# Designing a minibinder for a Sel1-repeat protein

The target was a Sel1-repeat containing protein from Chondrus crispus.

Target sequence: MVNLGNLLKQGGEGVERDAVRAVALYDRAMAEGNSGNATCNLAMMLRDGAEGVERNAVRAVELFEMDIKERKQSKSMVCLGNMMRDGADGVARDTDRAIQLYEMAVEKDNNAEAVAQLAALQRDRSDGSTRDEGE

Starting binder sequence: MTEEEVIEYFKKKVEGSPAEEFAYRIMLIRIKKIVREKKERGESTEFTEEDIKELKELFKLAKREYKKSQ

Folding the sequences together gives this model.
Amino acid sequence: MVNLGNLLKQGGEGVERDAVRAVALYDRAMAEGNSGNATCNLAMMLRDGAEGVERNAVRAVELFEMDIKERKQSKSMVCLGNMMRDGADGVARDTDRAIQLYEMAVEKDNNAEAVAQLAALQRDRSDGSTRDEGE
Amino acid sequence: MTEEEVIEYFKKKVEGSPAEEFAYRIMLIRIKKIVREKKERGESTEFTEEDIKELKELFKLAKREYKKSQ
Repeated sequence: MVNLGNLLKQGGEGVERDAVRAVALYDRAMAEGNSGNATCNLAMMLRDGAEGVERNAVRAVELFEMDIKERKQSKSMVCLGNMMRDGADGVARDTDRAIQLYEMAVEKDNNAEAVAQLAALQRDRSDGSTRDEGE
Repeated sequence: MTEEEVIEYFKKKVEGSPAEEFAYRIMLIRIKKIVREKKERGESTEFTEEDIKELKELFKLAKREYKKSQ
């Protein structure tokens, strides 16, 4: 089911595109405790920006963290991992955190994108330090 | 198969290849999750044939992704 926020974000089916209105609807869905995918969708809009919606990486991170905590969605883990990998305005790069988030997504549902990102971030272990099998 | 037997099975597949080492580390994440879920449901922690099939597919995926990243 496509919610009204998604229709306003995209436009179509007789509905004119309105990113500002979409954000407002996502905010209301979250405030009423009936968020569904609204949290993740809002986070992506704020990460990327849209017409009338200023990019806000700090808020996007907060929303991805909230979605992870409440719904344990591997998509939000990967999205947040990408933001930690790259950094953004107001969001310091944190590769170790990105790796943790990708590992959480693999744990959750064998997320193939997370496996790909972990492979790309493969850390060199040449210093002789060990990841002990005692975990 | 027990958790320990499954871990040993995949550990033996690591023959010095970095791709296999990477895949083994990915397997450990998933193996621990499978055991935890079985315990939470009050089920036997023995791995079924379906569990092993899933792990083998993940092992292959992890090796392919590692090789692509090189």

Every structure and outcome described here came from a prediction, not from an experiment.

## Tyr22, Asn24, Lys30 and Tyr69

Our first mutant of the binder had tyrosine in place of Phe22, asparagine in place of Tyr24, lysine in place of Arg30 and tyrosine in place of Ser69. Predicted affinity decreased, so the starting design remained the baseline.

On the binder's second helix, Phe22 had packed against target Val115, Leu118 and Ala119. Tyrosine traded the Val115 packing for Gln122 and added backbone hydrogen bonds. Lys30 kept arginine's contacts, and position 24 had no steady partner either way. On the third helix, Tyr69 gave up serine's hydrogen bond to target Ala119 and reached Arg123. No single substitution could be blamed.

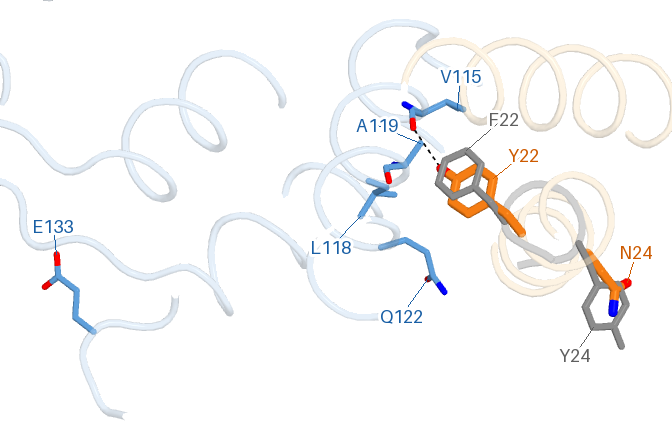
Tyrosine in place of Phe22 and asparagine in place of Tyr24, with old side chains gray, new ones orange, and target residues including Val115, Leu118 and Ala119 blue. In every panel, a dashed line is a polar contact in that particular model; the text goes by what most predictions agree on, which may be fewer bonds.

## Asn22

Next came asparagine in place of Phe22, alone, and the result was a large predicted loss. The complex could no longer be modelled reliably. A short, polar amide was probably a poor cover for the nonpolar patch of target Val115, Leu118 and Ala119.

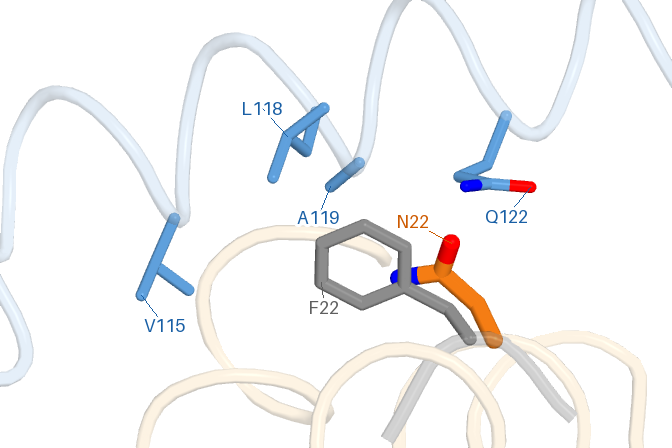
Asparagine in place of Phe22, with target Val115, Leu118, Ala119 and Gln122.

## Glu11, Tyr32, Lys54 and Asp61

This mutant combined glutamate in place of Lys11, tyrosine in place of Lys32, lysine in place of Glu54 and aspartate in place of Leu61. It was expected to be a much weaker binder, and its placement was uncertain. Neither original lysine had held the target steadily. On the third helix, however, Glu54 had hydrogen-bonded to target Asn110 and Leu61 had rested on target Ala112. Reversing one charge and putting another against a methyl group were both plausible costs.

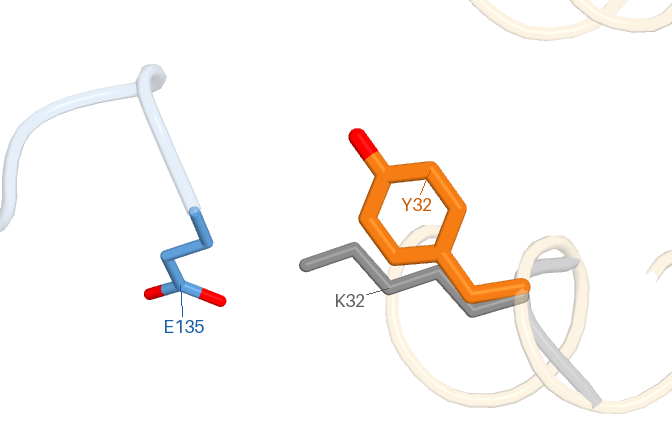
Tyrosine in place of Lys32, overlaid on the baseline pose, with target Glu135.

## Ile22

Isoleucine in place of Phe22 was predicted to impair binding severely. No dependable pose emerged, although isoleucine is hydrophobic. It branches right beside the backbone, so its shape may have suited neither the binder's helix nor the target surface around Leu118 and Ala119.

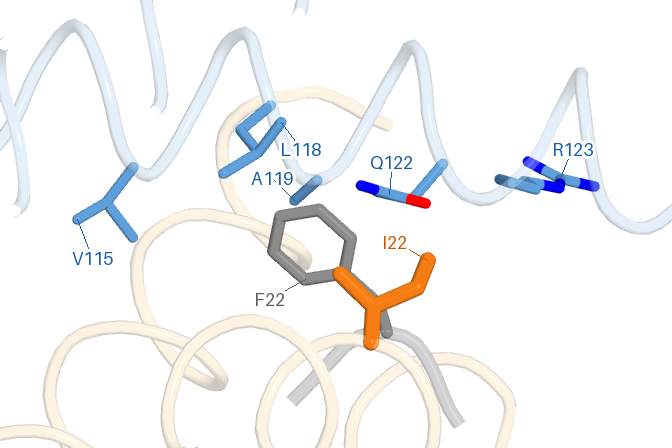
Isoleucine in place of Phe22, with target residues including Val115, Leu118 and Ala119.

## Tyr22 and Glu36

With tyrosine in place of Phe22 and glutamate in place of Arg36, predicted affinity fell sharply. Arg36, on the second helix, had formed a salt bridge with target Glu107, and glutamate would set like charges together. Tyr22 had allowed a defined complex in the first mutant, whereas this one had none. That cast suspicion on Glu36 without isolating it.

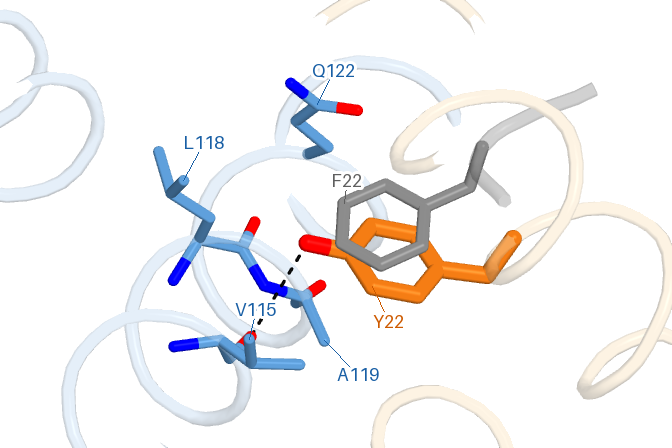
Tyrosine in place of Phe22, with target Val115, Leu118, Ala119 and Gln122.

## Glu24 and His30

Glutamate in place of Tyr24, together with histidine in place of Arg30, was expected to reduce affinity. The binding arrangement became unclear. Tyr24 had lacked a steady contact, but Arg30 had reached from the second helix to hydrogen-bond with the target's Glu107 backbone and with Asn110 in the adjoining loop. Histidine, shorter and mostly neutral, may have been unable to bridge them.

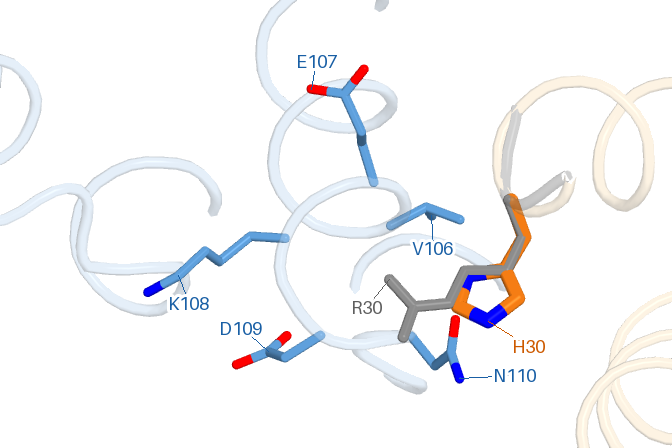
Histidine in place of Arg30, overlaid on the baseline pose, with target Val106 through Asn110.

## Asn29, Met32, Met58 and Gln61

Here we had asparagine in place of Ile29, methionine in place of both Lys32 and Leu58, and glutamine in place of Leu61. The predicted loss was large, and no convincing complex was found. Ile29 had packed on target Glu103 and Glu107, Leu58 on Asn110, and Leu61 on Ala112. Even charged side chains offer carbon stems to pack against, and making positions 29 and 61 polar may have weakened the packing on both binder helices.

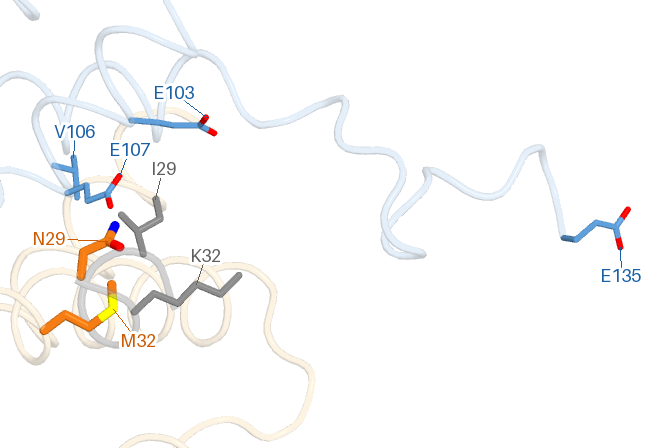
Asparagine in place of Ile29 and methionine in place of Lys32, with target Glu103, Val106, Glu107 and Glu135.

## Asp65

Aspartate in place of Glu65 greatly decreased predicted affinity. The model could not settle on a pose, though only one methylene had gone. From the third helix, Glu65 had lain against target Val115 and Ala116. Aspartate probably held its charge too close to that nonpolar surface, and it is also a poorer helix former.

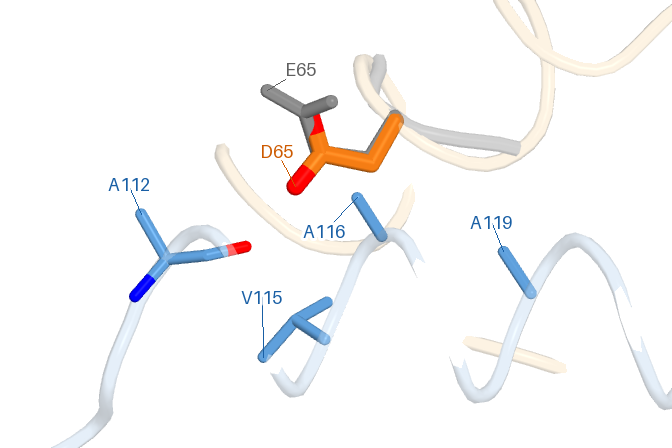
Aspartate in place of Glu65, with target Ala112, Val115, Ala116 and Ala119.

## Met25, Arg32, Ile62 and Arg65

The following mutant carried methionine in place of Arg25, arginine in place of Lys32, isoleucine in place of Ala62 and arginine in place of Glu65. These were predicted to impair binding badly, leaving no trustworthy structure. Arg25 had only grazed target Gln122, and Ala62 target Val115. Larger side chains at 62 and 65 might have crowded Val115, though the effects could not be separated.

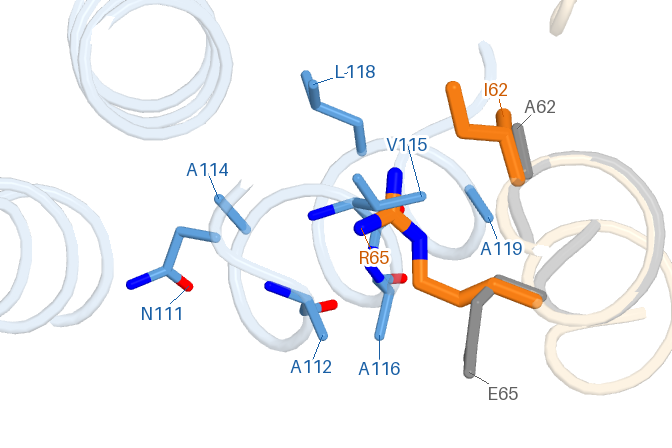
Arginine in place of Glu65 and isoleucine in place of Ala62, overlaid on the baseline pose, with target residues including Ala112, Val115 and Ala116.

## His22, Phe25, Met26 and Gln61

Histidine in place of Phe22, phenylalanine in place of Arg25, methionine in place of Ile26 and glutamine in place of Leu61 gave what was expected to be a far weaker binder. Its position on the target was unresolved. Arg25 had been a marginal contact, as had Ile26 near target Val106 and Leu118. The likelier trouble was added polarity at 22 and 61, which had both covered nonpolar target residues.

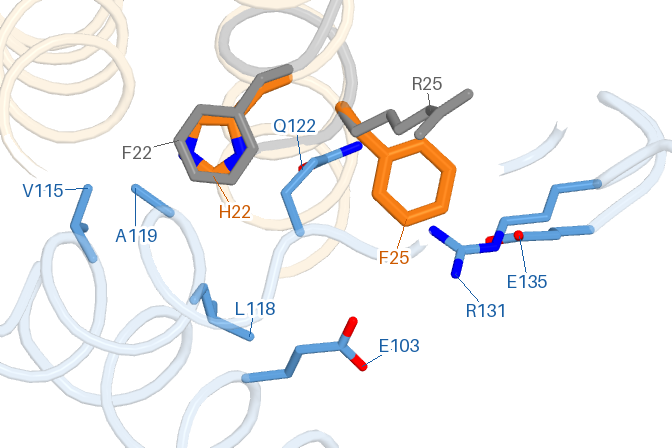
Histidine in place of Phe22 and phenylalanine in place of Arg25, overlaid on the baseline pose, with target residues including Glu103, Leu118 and Gln122.

## Met63 and Ala65

We then had methionine in place of Lys63 and alanine in place of Glu65. Predicted affinity increased, and this mutant became the baseline.

Position 63 made no steady contact before or after. Ala65 kept the packing on target Val115 but let go of Ala116. Nearby, binder Ser69 exchanged its hydrogen bond to target Ala119 for a backbone one to Arg123, and binder Tyr66 eased off target Gln122. Alanine favors helices and removes a charge beside a nonpolar surface, which may have helped, although Met63 could also have contributed.

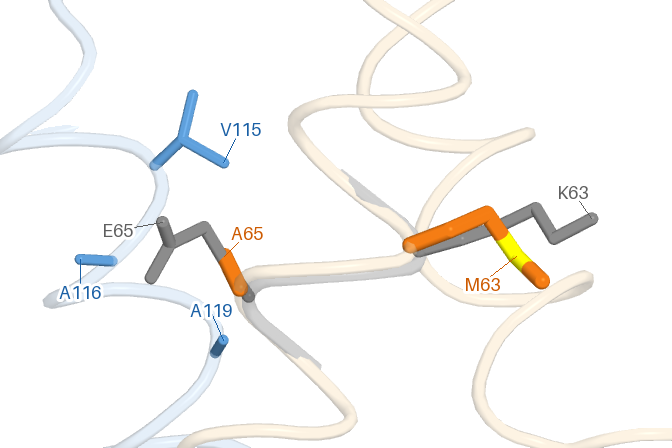
Alanine in place of Glu65 and methionine in place of Lys63, with target Val115, Ala116 and Ala119.

## Ala35, Glu45, Ala68 and Ala69

Onto that baseline went alanine in place of Val35, Lys68 and Ser69, plus glutamate in place of Thr45. The set brought a predicted gain and was carried forward. Positions 35 and 68, and 45 in a loop, had no lasting target contact in either design. Like serine, Ala69 packed on target Ala119 and hydrogen-bonded through its backbone to Arg123. The contacts did not explain the gain; steadier helices were one possibility.

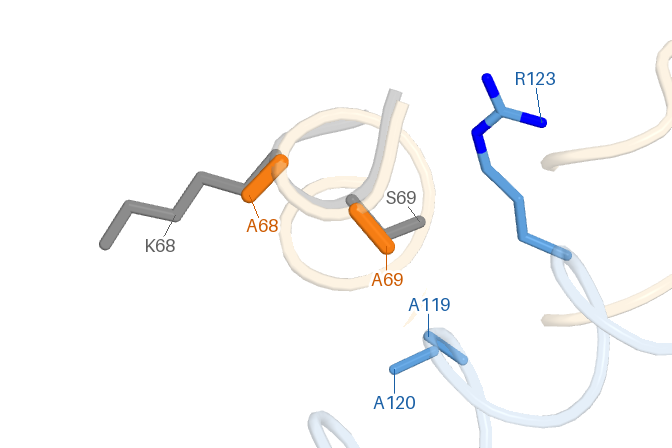
Alanine in place of Ser69 and Lys68, with target Ala119, Ala120 and Arg123.

## Trp66

Tryptophan in place of Tyr66 left predicted affinity essentially unchanged, and the baseline stood. Tyrosine had only brushed target Ala119 and Gln122 from the third helix. The larger ring packed against both and against Arg123, while binder Ala69 reached target Ala120. Notice that the extra contact brought no evident benefit.

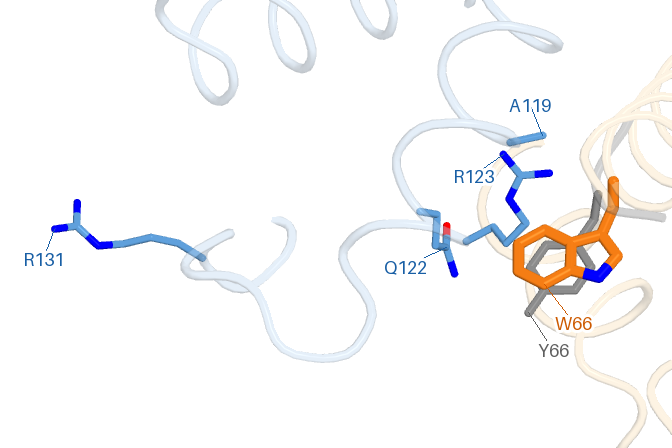
Tryptophan in place of Tyr66, with target Ala119, Gln122, Arg123 and Arg131.

## Asp30 and Ile61

Aspartate in place of Arg30, paired with isoleucine in place of Leu61, was expected to reduce affinity drastically. No reliable complex remained. Aspartate cannot replace arginine's hydrogen bond to the target's Glu107 backbone, and would bring negative charge toward an already acidic stretch. Isoleucine may also have fitted target Ala112 less well than leucine.

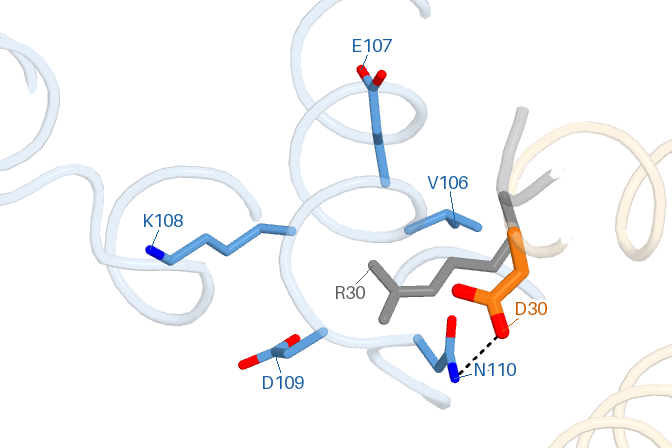
Aspartate in place of Arg30, with target Val106 through Asn110.

## Leu23

Leucine in place of Ala23 was predicted to improve binding, making this mutant the new baseline. Neither residue touched the target steadily, but the neighbors on the second helix shifted. Binder Phe22 moved from target Val115 to Gln122, and binder Ile26 packed on target Val106. Binder Arg25 swapped a hydrogen bond with target Gln122 for a salt bridge with Glu103. Leucine seemed to act indirectly, perhaps by adjusting how the helix sat within the binder.

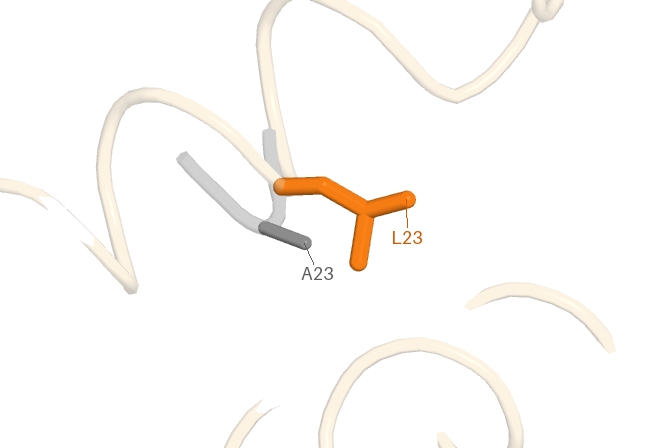
Leucine in place of Ala23, with no target residue near enough to be drawn.

## Leu22 and Ser69

With leucine in place of Phe22 and serine in place of Ala69, predicted affinity held about level, so the baseline was kept. Leu22 covered target Leu118, Ala119 and Gln122 as phenylalanine had. Ser69 matched alanine's contacts, and binder Ile26 slid from target Val106 to Val115. In this background, an aromatic ring at 22 appeared dispensable. Leucine, like phenylalanine, branches farther from the backbone than isoleucine does.

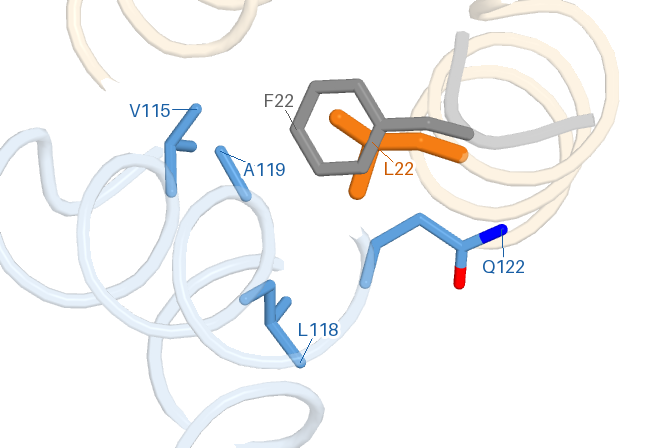
Leucine in place of Phe22, with target Val115, Leu118, Ala119 and Gln122.

## Glu22 and Leu69

Glutamate in place of Phe22 and leucine in place of Ala69 produced a steep predicted loss. The binder had no well-defined pose. A carboxylate against target Leu118 and Ala119 would be costly to bury, though leucine might also have crowded the snug contact between position 69 and target Ala119.

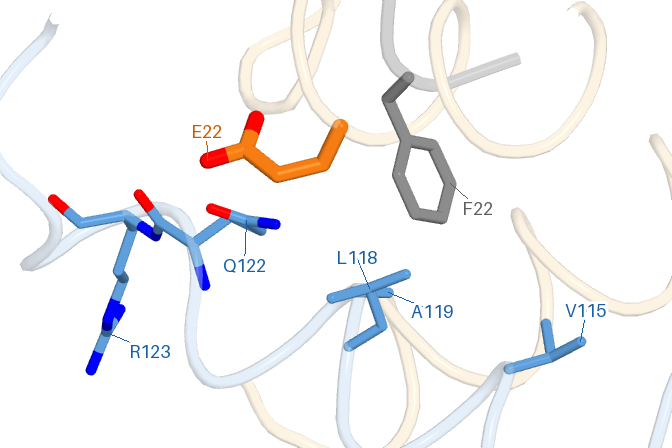
Glutamate in place of Phe22, with target residues including Leu118, Ala119 and Gln122.

## The resulting design

The best design overall was the Leu23 mutant, which also carried Ala35, Glu45, Met63, Ala65, Ala68 and Ala69. It was expected to be a much stronger binder than the start, and its interface was modelled with confidence.

Final binder sequence: MTEEEVIEYFKKKVEGSPAEEFLYRIMLIRIKKIAREKKERGESEEFTEEDIKELKELFKLAMRAYKAAQ

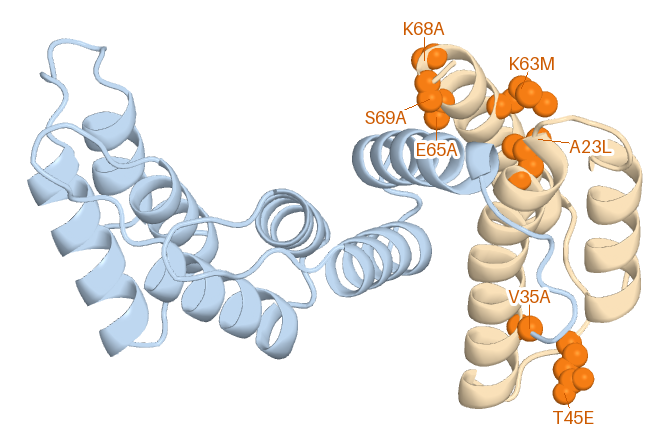
The final complex, with the target pale blue, the binder pale orange and the side chains that differ from the start as orange spheres.

## What the predictions favored for this target

Against the target helix bearing Val115, Leu118 and Ala119, the predictions favored nonpolar side chains of the appropriate shape. That meant phenylalanine or leucine at binder position 22, leucine at 61, alanine at 65, and a small residue at 69.

Along the target's acidic stretch, they favored keeping binder Arg25 opposite Glu103 and Arg36 opposite Glu107, with Ile26, Ile29 and Lys33 supplying packing. Binder Arg30, Glu54 and Leu58 held target Asn110, and Arg30 also bonded to the Glu107 and Lys108 backbone. Most of these roles rested on modelled contacts and combined substitutions. Behind the interface, Leu23 was favored by itself.

The predictions argued against asparagine or isoleucine at binder position 22 and aspartate at 65. Less directly, they discouraged acids at 22, 30 or 36 and polar residues at 29 or 61. Added bulk at 66 made more contact without a predicted gain.